Biochemist: A glutamate on a loop of the target takes hydrogen bonds from both CDR2 and CDR3 of our starting nanobody. The target is an oxidoreductase molybdopterin-binding domain-containing protein from an unclassified Ammoniphilus, possibly just one domain of it.

The target sequence is MDWKLCITDPSQEKRIISLEDMERWKDASVPVEDVVPGKQAEAVYLKKIFEELNIPMKNFTQAKVEAEDGFSQQVDRENLETSFLVYKQKGELLTKGFPARLYVPSAPDCLNVKSVVLIELN

The starting nanobody is DVQLVESGGGLVQPGGSLRLSCAASGDILMILSMGWYRQAPGKQRELVATISLSGSIKYADSVKGRFTISRDNAKNTVYLQMNSLRPEDTAVYYCNARVITDNPPSTDYWGQGTLVTVSS

This is the structural model for those sequences.
Amino acid sequence: MDWKLCITDPSQEKRIISLEDMERWKDASVPVEDVVPGKQAEAVYLKKIFEELNIPMKNFTQAKVEAEDGFSQQVDRENLETSFLVYKQKGELLTKGFPARLYVPSAPDCLNVKSVVLIELN
Amino acid sequence: DVQLVESGGGLVQPGGSLRLSCAASGDILMILSMGWYRQAPGKQRELVATISLSGSIKYADSVKGRFTISRDNAKNTVYLQMNSLRPEDTAVYYCNARVITDNPPSTDYWGQGTLVTVSS
């Protein structure tokens, strides 16, 4: 499988995130055990991705998160502050939820989206 | 711009086999899914098979066990192996791809279609 994830910034420029990017940006401090109990998982905060792409969070108010099957979910900026993408579990790329699972801990019902392929910032 | 080019259609006897190919080319950032639909004369276009970025496969019930979808990511190509063909499989087969391109929004692209005729 070819690992890719697309971010559309507020100016509508599309940015492709690679597996190499995620490996560079992964953060051991992400609280993955809250959502993947008893398993090692590797994750990246969305705000880290925005920082690396030079997209200030003040430049948008929400994100539309789209899954590979066309399911989408709107997430307000305030809930994105602690949101993260899990892209590996037990040292392997995800089979369930590939390429990545978004978790939104601060949203009601601990919102998560499997198989995220596109995030549009507005 | 995105182009889908199908090949492999033709005339075949009942019980026979054909392999369809569809290659996607153009300004493609990501392919989210590829698949095959078919349309028989006087009928609505119907799903035959799809394969997603993650490798999830879906088949129409009418072809399950007889048709196999596969892909070659290096070539942006999807294949449909059609075995045990029946006269009711006669249709124009269309390749479909959901892609992300430079120009929003993401959209479905369709090939021009390839005719499969199953007849003695």
């Amino acid at each position: 499988m070819d690992w890719k994830l697309c971010i559309t910034d507020p100016s509508q420029e599309k940015r492709i995130i690679s597996l190499e990017d995620m490996e560079r940006w992964k953060d051991a401090s992400v609280p993955v055990e809250d959502v993947v109990p008893g398993k090692q998982a590797e994750a990246v905060y969305l705000k880290k991705i925005f920082e690396e792409l030079n997209i200030p969070m003040k430049n948008f108010t929400q994100a539309k998160v789209e899954a590979e099957d066309g399911f989408s979910q709107q997430v307000d900026r305030e809930n994105l502050e602690t949101s993260f993408l899990v892209y590996k579990q037990k040292g392997e790329l995800l089979t369930k939820g590939f390429p990545a699972r978004l978790y939104v801990p601060s949203a009601p019902d601990c919102l998560n989206v499997k198989s995220v392929v596109l995030i549009e910032l507005n | 711009d995105v182009q889908l080019v199908e090949s492999g259609g033709g005339l075949v006897q009942p019980g026979g086999s054909l392999r369809l190919s569809c290659a996607a080319s153009g300004d493609i950032l990501m392919i989210l899914s590829m698949g095959w639909y078919r349309q028989a004369p006087g009928k609505q276009r119907e799903l035959v098979a799809t394969i997603s970025l993650s490798g999830s496969i879906k088949y129409a019930d009418s072809v399950k066990g007889r048709f196999t979808i596969s892909r070659d990511n290096a070539k942006n190509t999807v294949y449909l192996q059609m075995n045990s063909l029946r006269p009711e499989d006669t249709a124009v087969y269309y390749c479909n791809a959901r892609v992300i391109t430079d120009n929003p929004p993401s959209t479905d692209y369709w090939g021009q279609g390839t005719l499969v005729t199953v007849s003695s």

Structural biologist: That is Glu68, numbering sequentially along each chain, with no antibody scheme. The site also includes the target's loop residues Phe98 and Pro99 and strand residues Cys6, Lys14, Val117 and Leu118. All structures and binding effects here are model predictions, not experimental findings.

Biochemist: Is binding lower or higher after Ser52Tyr in the nanobody's CDR2?

Structural biologist: Much higher, by prediction. Ser52 donates a hydrogen bond to the target's Glu68. Tyrosine gives that up and lies against Glu68 and Asp69, while the binder's neighboring Leu53 gains a backbone hydrogen bond to Glu68 and contact with the target's Pro99. The broad ring probably helps seat CDR2 on this loop. This mutant becomes the parent sequence, the one later swaps are made in and judged against.

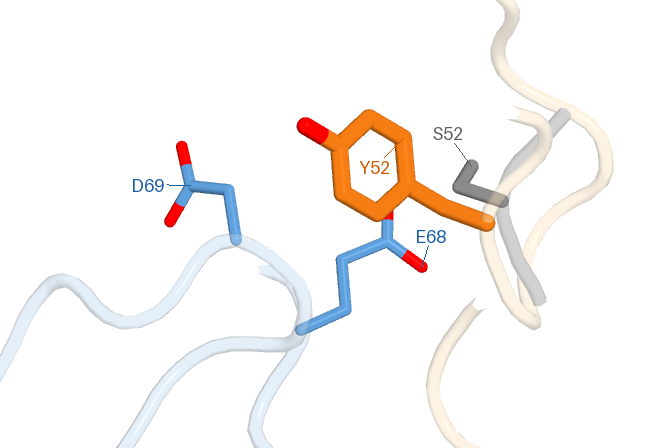
Ser52Tyr beside the target's Glu68 and Asp69, with the old side chain gray, the new one orange and target residues blue. These views use one predicted model apiece and draw its polar contacts as dashes; the text goes by what most predictions agree on, which may be fewer bonds.

Biochemist: Does Ser54Ala, also in CDR2, sacrifice binding strength?

Structural biologist: Yes, a great deal of predicted strength. Ser54 bonds to the target's Glu68 through both backbone and hydroxyl, and rests against Phe98. Alanine keeps all but the hydroxyl bond. The binder's Ser56 picks up a bond to Glu68, but Leu53 leaves Pro99. The hydroxyl seems a valuable partner for the carboxylate.

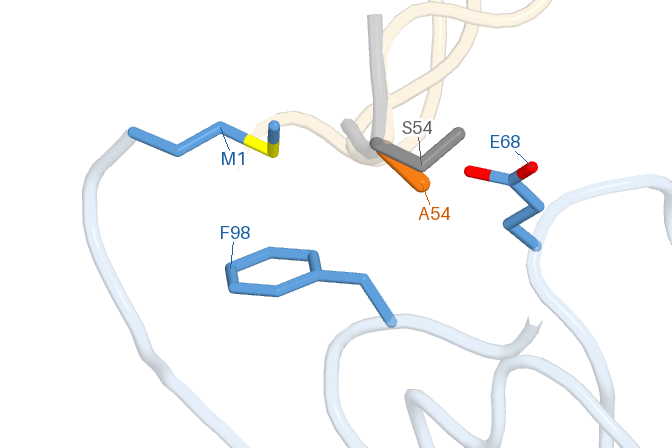
Ser54Ala with the target's Met1, Glu68 and Phe98.

Biochemist: Does Tyr52Arg tend to improve or spoil binding?

Structural biologist: It is predicted to spoil it badly. Arginine lies against the target's Glu68 and Asp69 just as tyrosine does, so the contacts don't explain the drop. A positive charge looks natural beside those acids, but no salt bridge appears, and a flexible chain may be a poor substitute for a rigid ring.

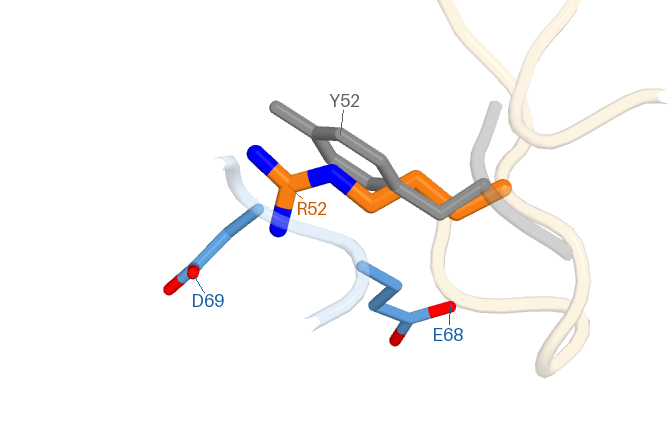
Tyr52Arg next to the target's Glu68 and Asp69.

Biochemist: Is the Ser54Thr mutant going to bind worse?

Structural biologist: Yes, far worse in the model. Threonine still bonds to the target's Glu68 and touches Phe98, but serine's backbone bond is gone. The binder's Leu53 loses its hold on Glu68 and Pro99, and its Met30 loses the target's Leu5. A hydroxyl alone is evidently not enough, and the extra methyl may shift the loop.

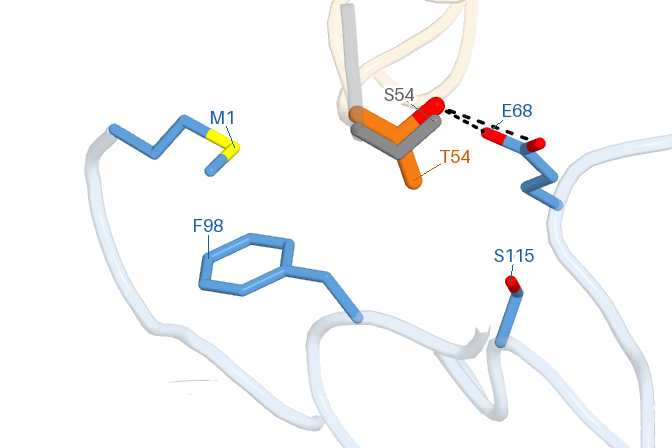
Ser54Thr among the target's Met1, Glu68, Phe98 and Ser115.

Biochemist: And is binding lower or higher with Ser54Tyr?

Structural biologist: Computed binding is much lower. Tyrosine reaches the target's Met1, Phe98, Pro99 and Val117, bonds to the backbone of Asp2 and Lys4, and keeps the backbone bond to Glu68. Yet serine's side-chain bond to Glu68 goes, with the binder's Ser56 bonding there instead, and Leu53 and Met30 suffer the same losses as with threonine. The added reach apparently cannot repay a disturbed fit around Glu68.

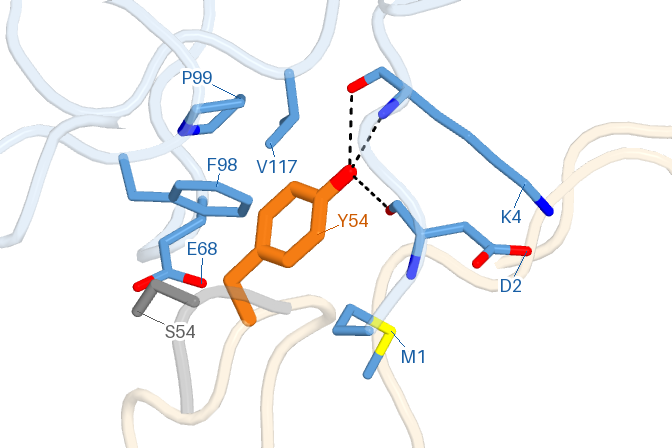
Ser54Tyr with the target's Met1, Asp2, Lys4, Glu68, Phe98, Pro99 and Val117.

Biochemist: Does pairing Tyr52Lys with Ile100Trp in CDR3 cost strength?

Structural biologist: Yes, the predicted loss is large. In the parent sequence, Tyr52 covers the target's Glu68 and Asp69, and Ile100 sits against Cys6 and Lys14. The mutant has no reliable placement on the target, so I can't describe new contacts or divide the blame between the swaps.

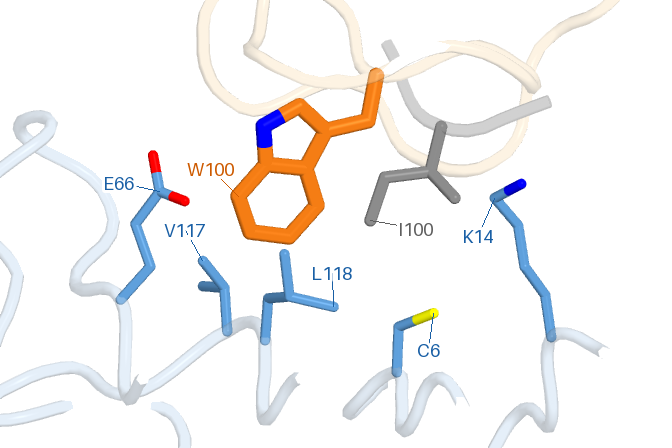
The Ile100Trp swap with the target's Cys6, Lys14, Glu66, Val117 and Leu118.

Biochemist: Does Met30His in CDR1 help binding or harm it?

Structural biologist: It is expected to harm it severely. Met30 stretches across the target's Lys4, Leu5, Cys6 and Ile16, whereas histidine touches only Lys4. A long, flexible, nonpolar chain probably follows this surface better than a polar ring can.

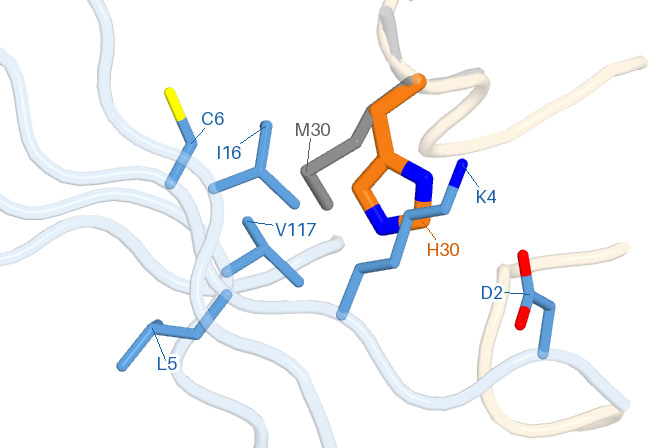
Met30His near the target's Asp2, Lys4, Leu5, Cys6, Ile16 and Val117.

Biochemist: Will a mutant with both Ser54Arg and Thr101Ser bind worse?

Structural biologist: Yes, much worse, the prediction says. The parent sequence has Ser54 bonded to the target's Glu68, and the Thr101 backbone, in CDR3, bonded to Lys14. With both swaps the model finds no pose it can trust. Losing Ser54 is a plausible cause, given the other swaps there, but Thr101Ser could contribute.

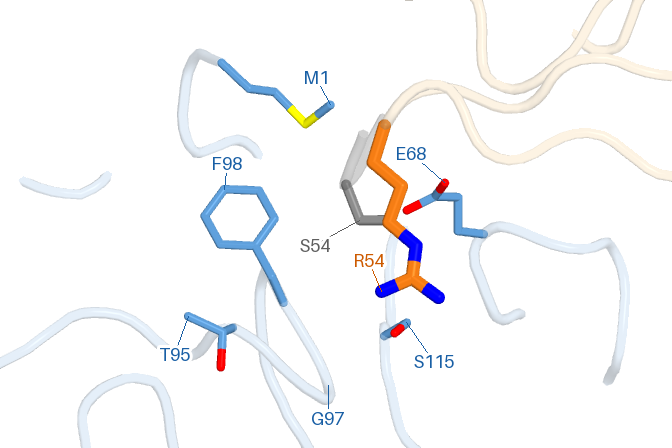
The Ser54Arg swap with the target's Met1, Glu68, Thr95, Gly97, Phe98 and Ser115.

Biochemist: Is binding lower or higher after Gly55Arg in CDR2?

Structural biologist: Neither; it is predicted to be essentially the same. Glycine only grazes the target's Met1, and arginine settles against it. There seems to be room for a side chain, but little to earn from touching the end of the target chain. The parent sequence keeps glycine.

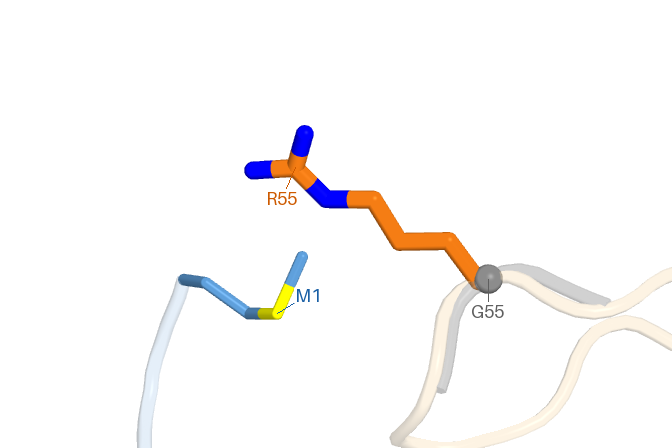
Gly55Arg beside the target's Met1.

Biochemist: Does Ile100Asn give up binding strength?

Structural biologist: Yes, a large amount in the model. Ile100 nestles against the target's Cys6 and Lys14, and with asparagine the complex has no dependable pose. Since this swap comes alone, position 100 clearly matters to the prediction. I infer that cysteine and the hydrocarbon stem of lysine suit an aliphatic neighbor better than a polar amide.

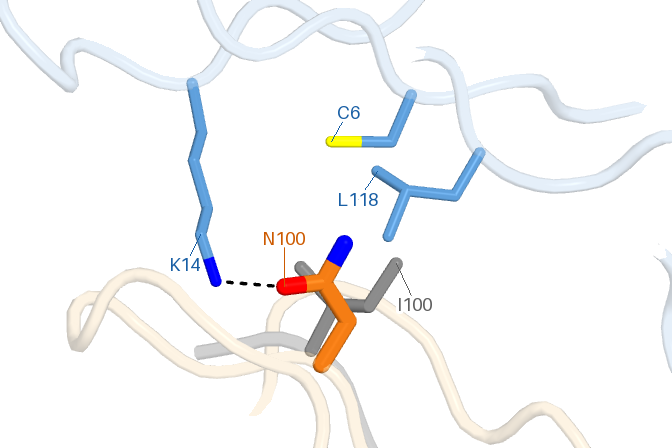
Ile100Asn with the target's Cys6, Lys14 and Leu118.

Biochemist: Does Met30Leu tend to improve binding or spoil it?

Structural biologist: It tends to spoil predicted binding, though less than histidine does. Leucine keeps the target's Lys4 but misses Leu5, Cys6 and Ile16. The binder's Ile100 gains Leu118, while its Leu53 lets go of Glu68 and Pro99. Being nonpolar seems insufficient here; methionine's unbranched reach probably counts too.

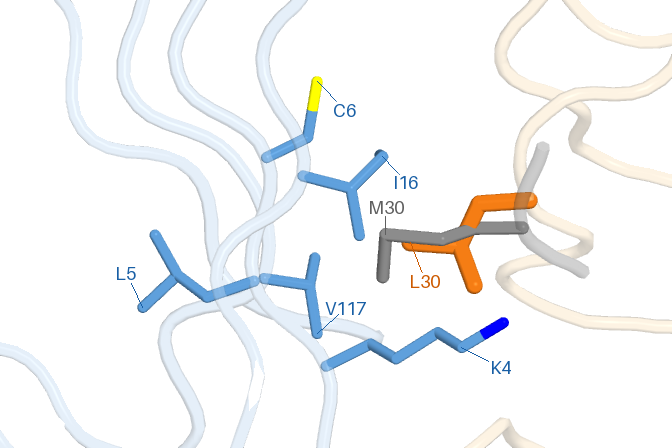
Met30Leu near the target's Lys4, Leu5, Cys6, Ile16 and Val117.

Biochemist: Is Ser54Gly going to bind the target worse?

Structural biologist: Yes, plainly worse by prediction. Glycine loses serine's hydrogen bonds and hardly meets the target's Glu68 or Phe98. The binder's Ser56 again bonds to Glu68, and Leu53 loses Glu68 and Pro99. Serine seems to offer both the size and the hydroxyl this spot favors, though the contacts don't explain why glycine costs less than alanine.

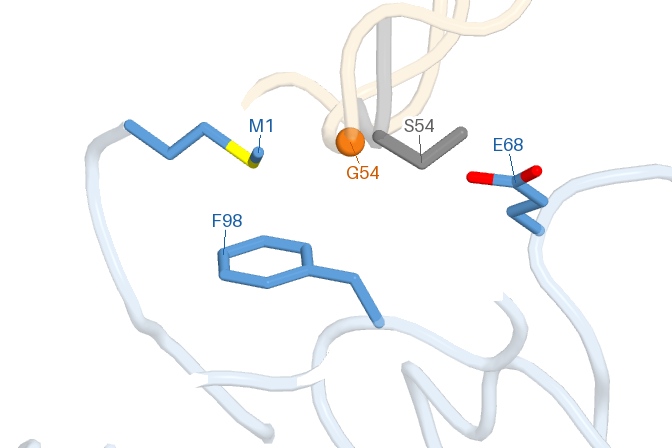
Ser54Gly with the target's Met1, Glu68 and Phe98.

Biochemist: Where does binding go with Tyr52Arg and Gly55Leu together, down or up?

Structural biologist: Far down, as modelled. Arg52 takes tyrosine's place against the target's Glu68 and Asp69, and Leu55 leans on Met1, which glycine just brushes. The binder's Leu53 loses its backbone bond to Glu68 and its contact with Pro99. Tyr52Arg alone already brings a large drop, and adding leucine does not rescue it.

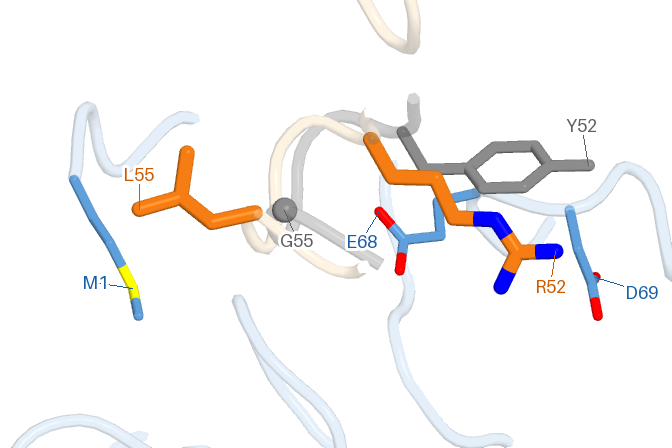
Tyr52Arg and Gly55Leu with the target's Met1, Glu68 and Asp69.

Biochemist: Does Leu53Phe in CDR2 sacrifice strength?

Structural biologist: No, predicted strength improves. Leucine bonds to the target's Glu68 through its backbone and touches Pro99. Phenylalanine keeps both and extends to Lys4, Phe98 and Val117, although the binder's Met30 loses Leu5. The larger ring probably fills this mostly nonpolar patch while leaving the bonds to Glu68 intact. The parent sequence now carries Tyr52 and Phe53.

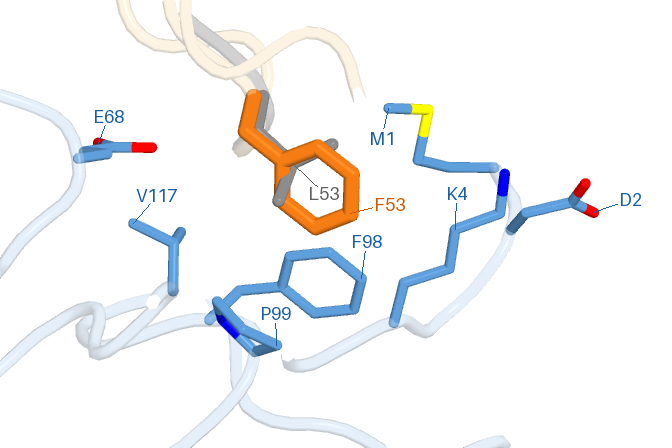
Leu53Phe among the target's Met1, Asp2, Lys4, Glu68, Phe98, Pro99 and Val117.

Biochemist: Does Pro105Asn in CDR3 improve or spoil binding?

Structural biologist: It seems to do neither in the prediction. Proline makes no lasting contact with the target, and nor does asparagine, so the swap is not kept.

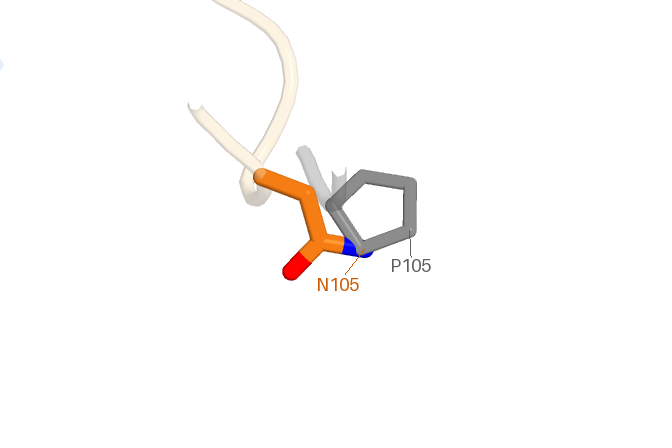
Pro105Asn, with no target residue close enough to be drawn.

Biochemist: Will Pro104Arg together with Pro105Asn bind worse?

Structural biologist: No, it is predicted to bind better. Arg104 only skims the target's Lys14, as proline does. But Asn105 now hydrogen-bonds to the target's Thr8 and Glu120 and rests on Leu118. The binder's Ser106 gains a bond to Glu66, while its Thr101 loses the backbone bond to Lys14. Replacing both rigid prolines may let CDR3 settle differently. Pro105Asn alone is neutral, so Pro104Arg matters, but I can't say whether it would suffice by itself. Both swaps join the parent sequence.

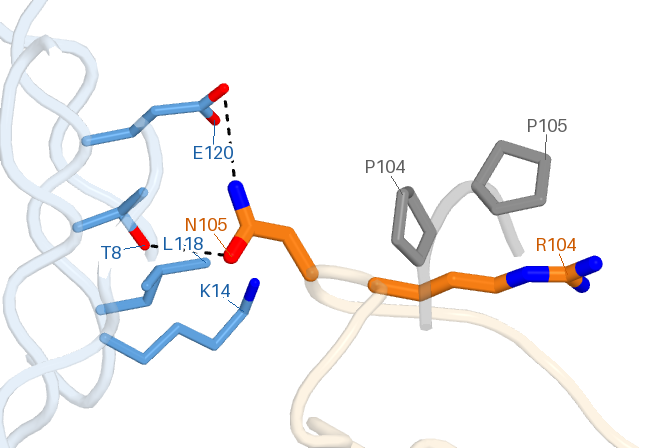
Pro104Arg and Pro105Asn with the target's Thr8, Lys14, Leu118 and Glu120, the old binder laid onto the new pose.

Biochemist: Is binding lower or higher after Asn105Gly?

Structural biologist: Neither; computed binding is about the same. Glycine gives up asparagine's bonds to the target's Thr8 and Glu120 and its contact with Leu118, and scarcely reaches Lys14 and Glu120. Those asparagine contacts therefore look dispensable, and the earlier gain may owe more to the loop's shape. The parent sequence keeps Asn105.

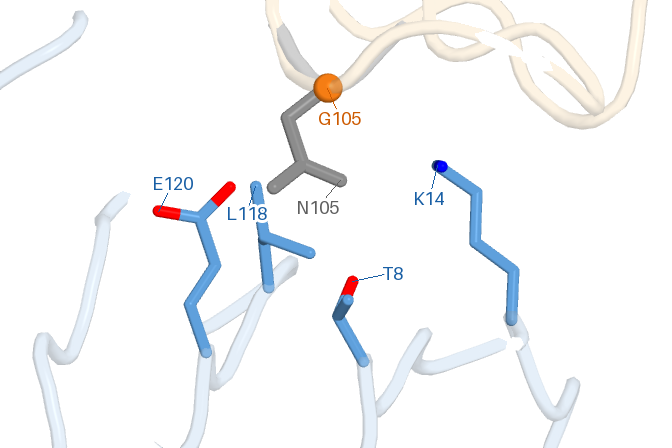
Asn105Gly with the target's Thr8, Lys14, Leu118 and Glu120.

Biochemist: Which design is best overall?

Structural biologist: The one carrying Ser52Tyr, Leu53Phe, Pro104Arg and Pro105Asn. It is predicted to bind far better than the starting nanobody, with a confidently modelled interface.

Its sequence is DVQLVESGGGLVQPGGSLRLSCAASGDILMILSMGWYRQAPGKQRELVATIYFSGSIKYADSVKGRFTISRDNAKNTVYLQMNSLRPEDTAVYYCNARVITDNRNSTDYWGQGTLVTVSS

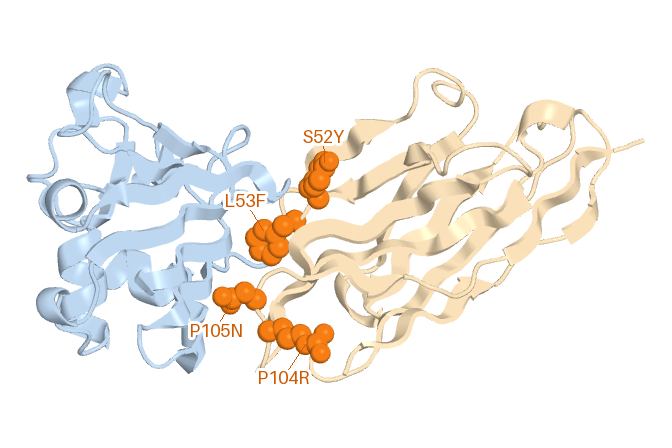
The whole final complex, target pale blue and binder pale orange, with side chains that differ from the start as orange spheres.

Biochemist: So what does this target want from a binder?

Structural biologist: The predictions favor a CDR2 fitted closely around the target's Glu68. That means tyrosine at binder position 52 against Glu68 and Asp69, phenylalanine at 53 over Lys4, Phe98, Pro99 and Val117, and serine at 54 bonding to Glu68 through backbone and hydroxyl. On either side they favor nonpolar support, with flexible Met30 by the target's Lys4 and aliphatic Ile100 on its Cys6, Lys14 and Leu118. They also favor replacing the prolines at binder positions 104 and 105 together, with arginine followed by asparagine or glycine, and they tolerate arginine at 55.

They argue against replacing Ser54, even with threonine, against histidine or leucine at 30, and against a polar amide at 100. They also discourage arginine at 52, however inviting the neighboring acids look.